The target is a response regulator receiver protein from Cyanophyceae.

Target sequence: MKQILVIDDDAGIRDIIRFSLIALTDWNVLTAASGEEGLTIAYLHQPDAILLDMMMPNMDGAMTFEQLQVNEQTCNIPTILLTAKASPSEQLLKQGIKGWIVKPFKAKLLAAQIRAILHWQ

Starting nanobody (numbered sequentially along the chain): QVQLQESGGGLVQAGGSLRLSCAASERTFSITTQGWFRQGPGKEREFAAAISWSSASIYYADSVKGRFTISRDNDKNTVYLQMNSLKPDDTAVYYCAALVVTSTDFSGVTKSRVYWGQGTQVTVSS

Backbone model:
Amino acid sequence: MKQILVIDDDAGIRDIIRFSLIALTDWNVLTAASGEEGLTIAYLHQPDAILLDMMMPNMDGAMTFEQLQVNEQTCNIPTILLTAKASPSEQLLKQGIKGWIVKPFKAKLLAAQIRAILHWQ
Amino acid sequence: QVQLQESGGGLVQAGGSLRLSCAASERTFSITTQGWFRQGPGKEREFAAAISWSSASIYYADSVKGRFTISRDNDKNTVYLQMNSLKPDDTAVYYCAALVVTSTDFSGVTKSRVYWGQGTQVTVSS
Repeated sequence: MKQILVIDDDAGIRDIIRFSLIALTDWNVLTAASGEEGLTIAYLHQPDAILLDMMMPNMDGAMTFEQLQVNEQTCNIPTILLTAKASPSEQLLKQGIKGWIVKPFKAKLLAAQIRAILHWQ
Repeated sequence: QVQLQESGGGLVQAGGSLRLSCAASERTFSITTQGWFRQGPGKEREFAAAISWSSASIYYADSVKGRFTISRDNDKNTVYLQMNSLKPDDTAVYYCAALVVTSTDFSGVTKSRVYWGQGTQVTVSS
């Protein structure tokens, strides 16, 4: 049973992602409202993957991903970005993100997109 | 355990309207999100609409946006789906679903589960 951490400062987006994934899969979904909270949860709960929003106040997605990568306890957790842009920056690709999902995303497709990016069954 | 009761399905001509209702059991304070999924003939179950109880945020699938309106009545623990301008492609079993927080740890991290209604058939004839 997979466990996904969703890091997004928008409560409505967290709610719909959690609703959609739990409704359509057997996954557990954890949520974080900030990059800082997300780092703590990733360390303590060791999710199988992270969905990381790019646009957050104070600690944005790029900063959060950098901190995930420098911590040996979280650097191997596969991370997928949620972004309004068609593709992430070259720097984020070089840092090792596993993929990205363009916002606005389709709730019906979210689980399938995650499976495809991470090569999950 | 949350129990959900749907009503309001039926047969309607294309262009017509229906209103679905989903009443939740008395334990609604643990429900964070409630909404509707649908499953058409030979298709997988798909998201249609949802409303957050805590934030009042509302979400629609692209295929229903502008035609369907989700709303809630807190006094009756009920969520409604007003379906206007119905098309034959809207024919499906409509399932009410509720996301319930099942645990919160000392750090405030929550785990959740989705509960389902029995489903109600909506048929849109040409």

All structures and binding effects described here were computed; none were measured.

## Step 1: T32N and S112G

With T32N and S112G together, predicted affinity improved. In CDR1 of the nanobody, T32 had only grazed the target's D15 and R18, whereas N32 formed a hydrogen bond to D15. An asparagine amide reaches farther than a threonine hydroxyl and is a good donor for a carboxylate. In CDR3, S112 had brushed the target's R18 and I22, and the glycine kept only a faint contact with I22. The nanobody's V114 also lost its packing against the target's F19. The new hydrogen bond was a plausible source of the gain, but the substitutions were not separated. Both were carried forward in the current lead.

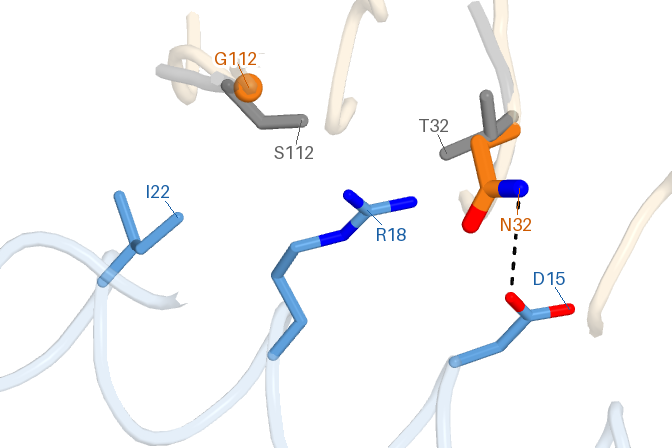
T32N and S112G with target residues D15, R18 and I22; in the close-ups, old side chains are gray, new ones orange and target residues blue. Only one of the repeated predictions is pictured each time, with dashes for its possible hydrogen bonds; the text counts only contacts that most of the models share.

## Step 2: Q34M and K111T

Once Q34M and K111T were in the sequence, predicted affinity was higher. In CDR1, methionine made the same marginal contact with the target's F19 as glutamine had. In CDR3, K111 had no persistent partner, and T111 just reached the target's R18. These contacts hardly explained the gain. Removing a positive charge near an arginine may have helped, as may a hydrophobic side chain within the nanobody's own fold. Both substitutions joined the current lead.

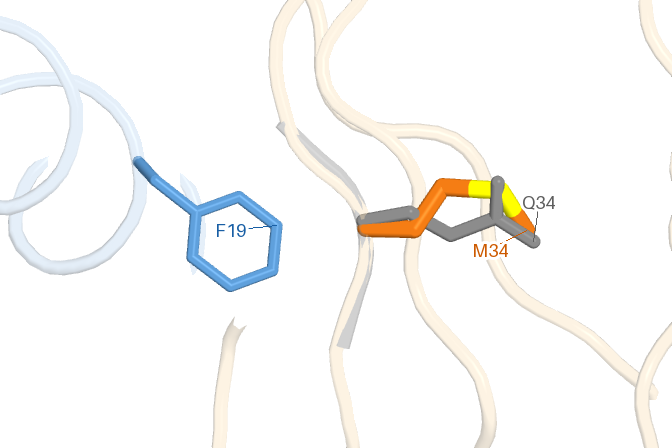
Q34M with the target's F19.

## Step 3: V109R

Against this target, V109R made for a worse predicted binder. V109 in CDR3 had rested against I41 and H45 on a target helix. The arginine kept H45 and reached L30 on a target strand, but gave up I41 and found no salt bridge. This largely nonpolar patch probably suited a compact hydrocarbon better than a long, charged side chain. Valine stayed.

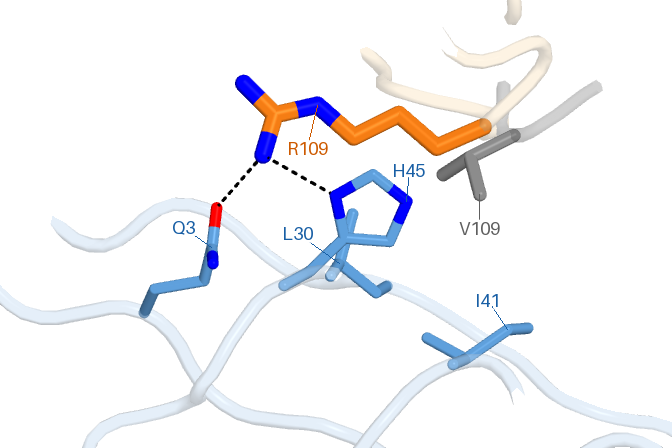
V109R with target residues Q3, L30, I41 and H45.

## Step 4: L99F

For L99F, predicted binding held about level. L99 in CDR3 had lain against the target's R18 and F19, and phenylalanine preserved those contacts while extending to I22. Hydrogen bonds also appeared from the nanobody's N32 to the target's R18, and from its D105 to the target's H45. The site evidently had room for an aromatic ring, but the extra contacts brought no net benefit, and leucine was retained.

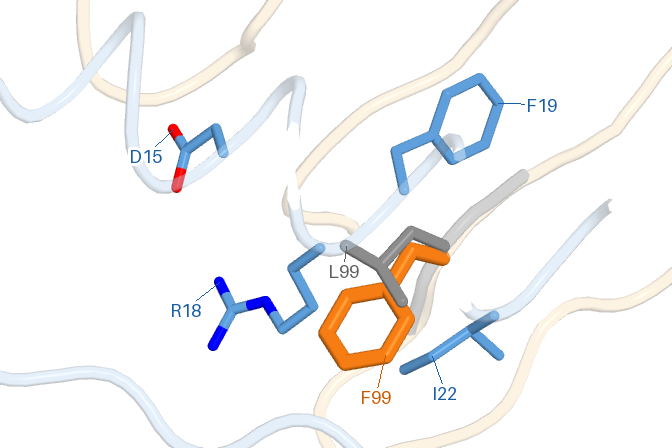
L99F with target residues D15, R18, F19 and I22.

## Step 5: G35E and V101K

G35E and V101K were evaluated together, and the prediction was strongly unfavorable. The variant could not be placed reliably on the target, so its contacts could not be read. In the current lead, G35 of CDR1 lay just within reach of the target's F19, and V101 of CDR3 skirted its R18. A glutamate might have forced bulk and charge against the aromatic ring, while a lysine might have been repelled by the arginine. Either could have done the damage, and neither was kept.

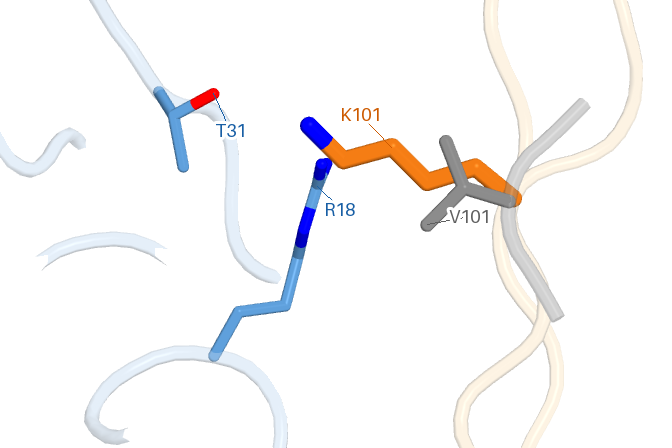
V101K, with the variant laid onto the earlier design's pose, beside target residues R18 and T31.

## Step 6: A50T and V101L

The variant carrying A50T and V101L showed a large loss in predicted affinity. A50 in CDR2 had sat against the target's F19, and threonine touched I16 as well. L101 remained as peripheral to the target's R18 as the valine had been.

The more telling changes lay elsewhere. Although the nanobody's V114 regained F19, its Y59 lost the hydrogen bonds to the target backbone at G12 and I13, and its T110 lost the one to R18. A branched side chain at position 50 may have wedged the surfaces out of register, though a contribution from V101L could not be excluded. The current lead stood.

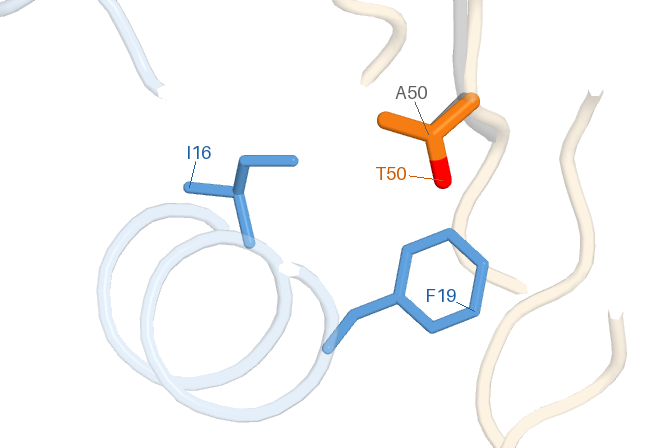
A50T with target residues I16 and F19.

## Step 7: S52N and V101A

With S52N and V101A, predicted affinity was severely compromised. S52 in CDR2 had both nestled against the target's D15 and hydrogen-bonded to it. Asparagine kept the bond without the close packing, and the nanobody's N32 and S54 both lost their bonds to D15. Its S55 left the target's A11, while A101 had no lasting target contact at all.

New packing of the nanobody's E46 against the target's K108, and of its V114 against F19, did not compensate. The larger amide may have crowded the donors around D15, but shortening V101 could also have unsettled CDR3. Both substitutions were dropped.

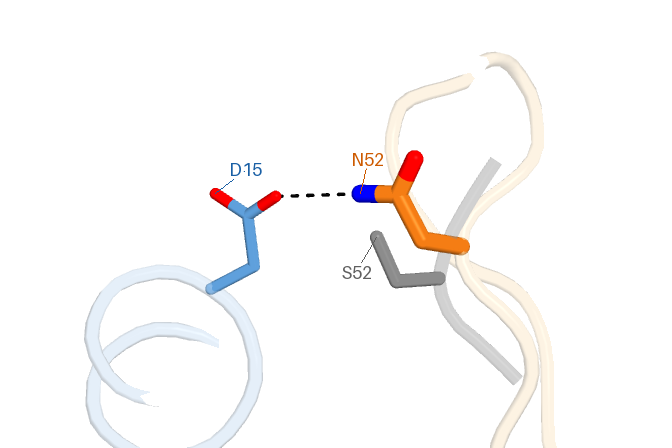
S52N with the target's D15.

## Step 8: A97I and T110F

Once A97I and T110F were introduced, predicted affinity was far lower, and no trustworthy binding mode emerged. Both positions belong to CDR3. A97 had lain against the target's F19, where isoleucine may have been too bulky. T110 had hydrogen-bonded to the target's R18, which a phenylalanine side chain cannot do. The effects could not be told apart, and the current lead kept both original residues.

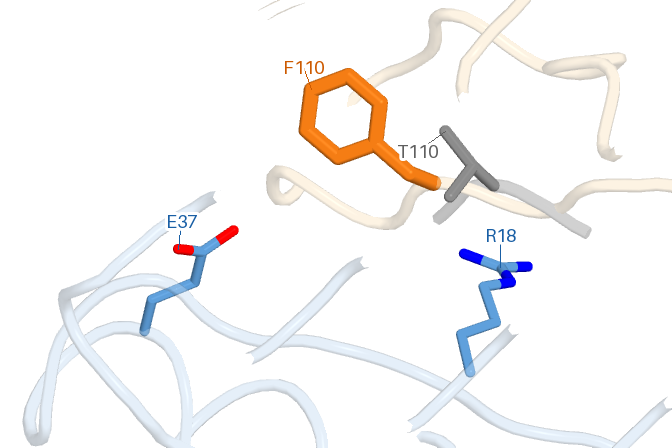
T110F with target residues R18 and E37.

## Step 9: S107P

S107P made for an essentially unchanged binder in the prediction. S107 in CDR3 had only glanced off the target's H45, and proline made no consistent contact. The serine apparently contributed little, and the loop could accommodate proline's restricted backbone here. The substitution was not adopted.

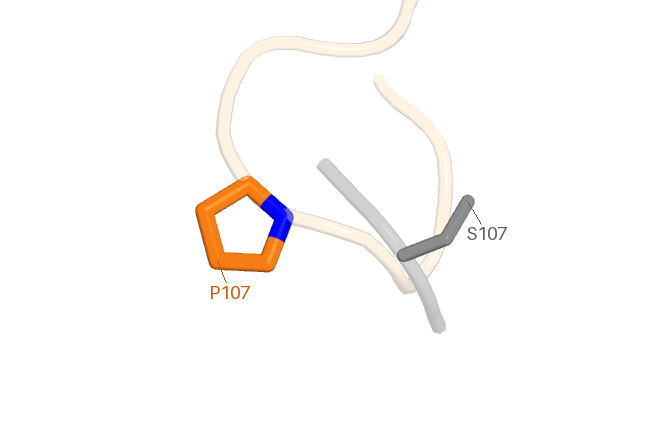
S107P, with the old binder laid onto the new pose and no target residue close enough to be drawn.

## Step 10: S55P and G112R

For S55P with G112R, predicted binding worsened sharply. S55 in CDR2 had packed against the target's A11, but proline only skimmed A11 and G12. The neighboring nanobody residues S52 and S54 lost their hydrogen bonds to the target's D15, and S52 its packing too, suggesting a distorted loop.

In CDR3, G112 had lightly touched the target's I22 and N28. Arginine instead pressed against the target's R18, bringing like charges together. Either change could have been costly, and renewed contact between the nanobody's V114 and the target's F19 did not offset them. Neither went forward.

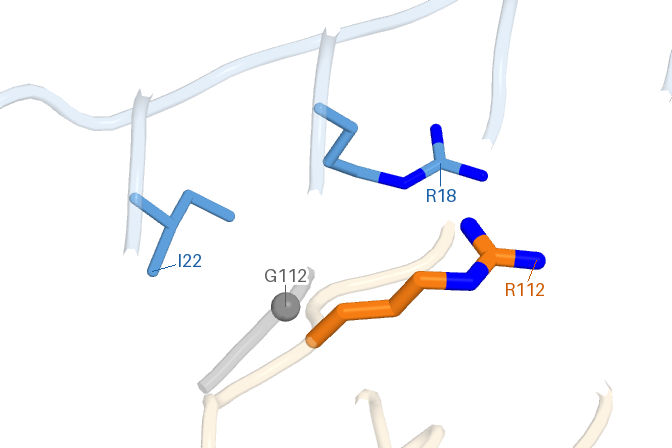
G112R with target residues R18 and I22.

## Step 11: V114S

V114S was evaluated alone, and the predicted effect on binding was very unfavorable. V114, near the end of CDR3, had covered I22 and A23 on the target helix that also bears F19. With serine there, the complex could no longer be modelled with confidence. A small hydroxyl side chain is a poor cover for exposed hydrocarbon, so this hydrophobic contact was probably an important one. Valine remained.

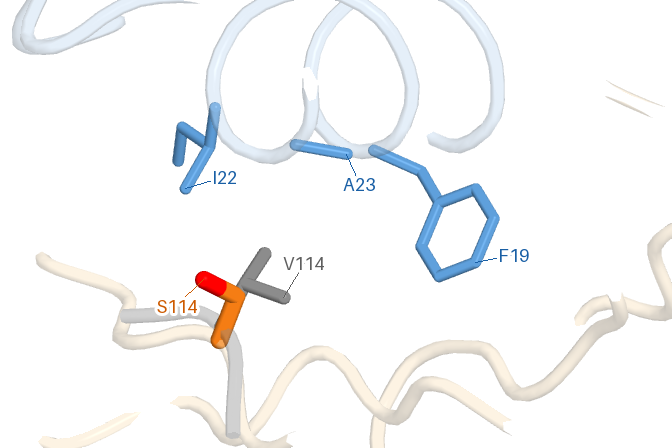
V114S with target residues F19, I22 and A23.

## Step 12: G35N

The G35N variant suffered a large predicted loss of affinity and had no dependable placement on the target. This time the CDR1 glycine was changed alone, and an uncharged replacement was enough to do harm. Its slight contact with the target's F19 had probably understated its role: lacking a side chain, it may have left room for the ring or allowed the nanobody to fold properly around it. Glycine was kept.

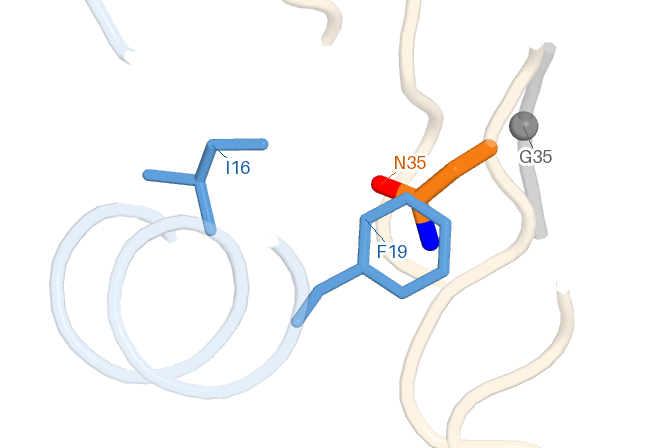
G35N, with the variant laid onto the earlier design's pose, beside target residues I16 and F19.

## Step 13: L99N

With L99N, predicted affinity was badly compromised. Asparagine still touched the target's F19 and reached I22, but lost leucine's packing against R18. The nanobody's D105 gained a hydrogen bond to the target's H45, while its S55 came away from A11. Since phenylalanine had been tolerated at this CDR3 position, the likely problem was polarity: an amide against a nonpolar surface gives up water without finding a good partner. Leucine stayed in the current lead.

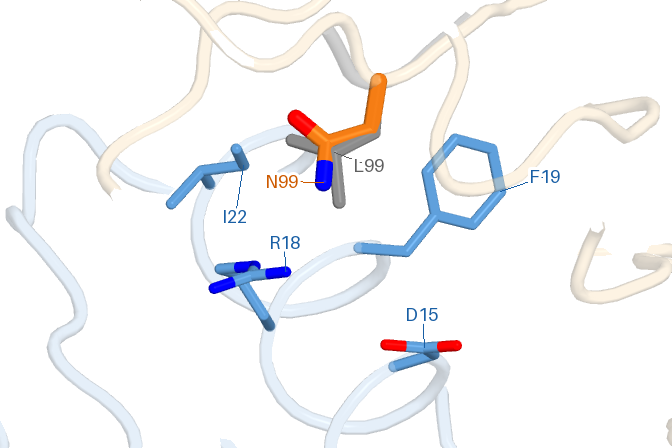
L99N with target residues D15, R18, F19 and I22.

## Step 14: S55D and V114I

Once S55D and V114I were in place, predicted affinity was about the same. D55 traded serine's packing against the target's A11 for a hydrogen bond to the G12 backbone, but came close to the like-charged D10 of the target. I114 kept valine's contacts with the target's I22 and A23 and added F19, consistent with a hydrophobic requirement there. Both substitutions may have been neutral, or their effects may have cancelled. Neither was carried forward.

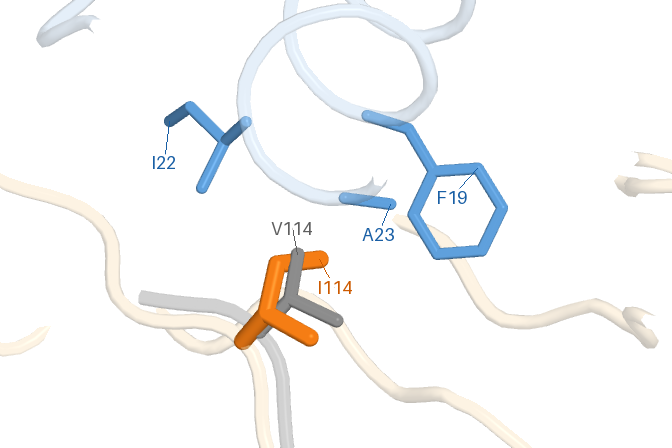
V114I with target residues F19, I22 and A23.

## Step 15: S54G

Against the target, S54G left the binder about as good as before in the prediction. Glycine removed this CDR2 serine's hydrogen bond to the target's D15 and made no stable contact in its place. That bond therefore seemed dispensable, perhaps because the nanobody's N32 and S52 also served the carboxylate. The current lead retained serine.

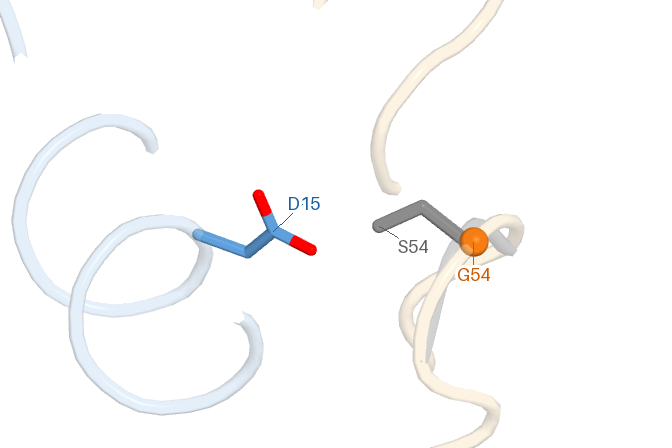
S54G with the target's D15.

## Step 16: S55V and G112P

For S55V with G112P, predicted binding worsened. Valine packed against the target's A11 much as serine had, and proline made fuller contact than glycine, lying against the target's R18 and I22. The nanobody's framework residue F47 also gained the target's K108.

However, in CDR3, T110 lost its hydrogen bond to R18 and V109 lost the target's I41. Their proximity in sequence to the proline suggested that it had reshaped the loop, although the pairing left this unproven. Both substitutions were discarded.

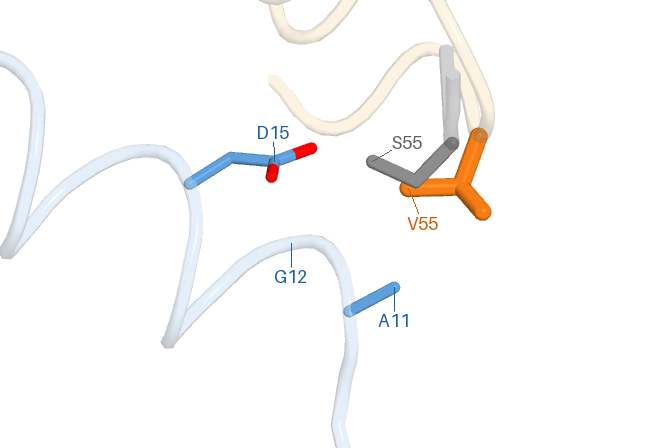
S55V with target residues A11, G12 and D15.

## Step 17: T104I

T104I was evaluated for its effect on binding, and the prediction was favorable. T104 in CDR3 had made no sustained target contact, whereas isoleucine packed against the target's H45. The nanobody's V109 relinquished that histidine, and its F47 picked up the target's K108. Isoleucine keeps threonine's branching but is longer and wholly nonpolar, which probably let it cover the histidine ring at the edge of the interface. This variant became the current lead.

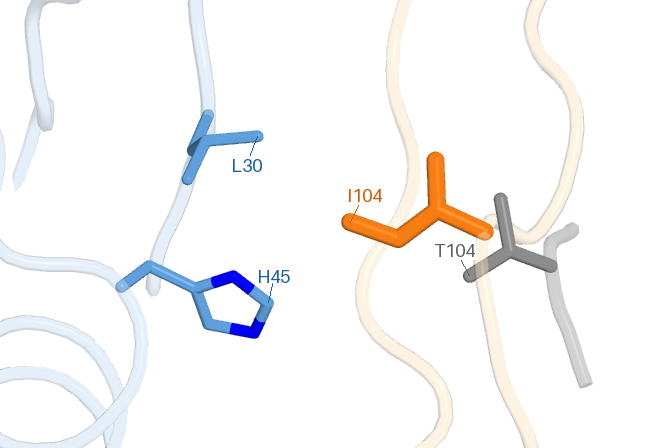
T104I with target residues L30 and H45.

## Step 18: S54P and G112E

The variant with S54P and G112E showed a steep loss in predicted affinity. G112 had been in only light contact with the target's R18, I22 and V29, while glutamate packed against R18 and formed a salt bridge with it. Yet the nanobody's T110 lost both its side-chain and backbone hydrogen bonds to that arginine, as though the glutamate had drawn it away.

P54 lost serine's bond to the target's D15, as did the nanobody's N32, although its S55 gained one. New packing of its F47 against the target's F19, and of its L99 against I22, did not make up the difference. Because S54G had been tolerated, the missing hydroxyl alone was an unlikely cause; proline's rigidity, the rearrangement at R18, or both were more plausible. Neither substitution was kept.

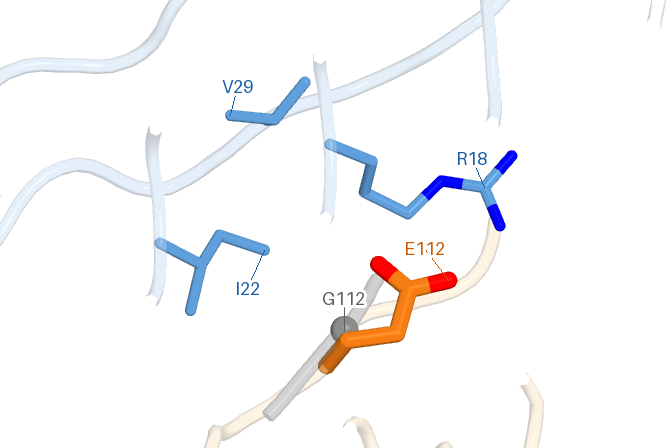
G112E with target residues R18, I22 and V29.

## What the predictions favor

The best design came from step 17 and carried T32N, Q34M, T104I, K111T and S112G. It was predicted to bind far better than the starting nanobody, with a confidently modelled interface.

Final sequence: QVQLQESGGGLVQAGGSLRLSCAASERTFSINTMGWFRQGPGKEREFAAAISWSSASIYYADSVKGRFTISRDNDKNTVYLQMNSLKPDDTAVYYCAALVVTSIDFSGVTTGRVYWGQGTQVTVSS

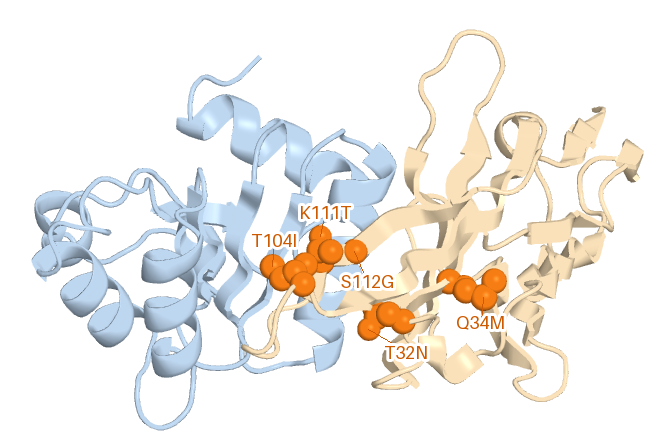
The whole final complex, with the target pale blue, the binder pale orange and side chains that differ from the start as orange spheres.

The predictions favor a close, mostly nonpolar fit around the target helix bearing F19, I22 and A23. The nanobody's T33, F37, A50, A97 and L99 surrounded F19, while V114 covered I22 and A23 and W116 met A23. Position 99 needed a hydrophobic side chain, leucine or phenylalanine, and position 114 accepted valine or, in a paired change, isoleucine. Small polar replacements were very costly at both. Glycine was preferred at 35, and alanine remained the safest choice at 50 and 97, though those were changed only in pairs. So was V101, whose replacements all accompanied large losses.

The polar contacts favor short, neutral hydrogen-bonding groups: the nanobody's N32 and S52 at the target's D15, with S54 optional, and its T110 at R18. Its Y59 bonded to the target backbone at G12 and I13. At the margins, compact hydrophobic residues suited the target's H45, L30 and I41, covered by the nanobody's I104 and V109. Framework contacts, never varied, completed the interface, including the nanobody's F47 against the target's I16, A107 and K108 and a salt bridge from its D62 to the target's K106.

The predictions argue against crowding F19, putting arginine at 109, or gaining a contact at the expense of the hydrogen bonding around D15 and R18. They also advise caution with proline at 54 or 55 and with replacing G112, although each was tried only alongside another substitution.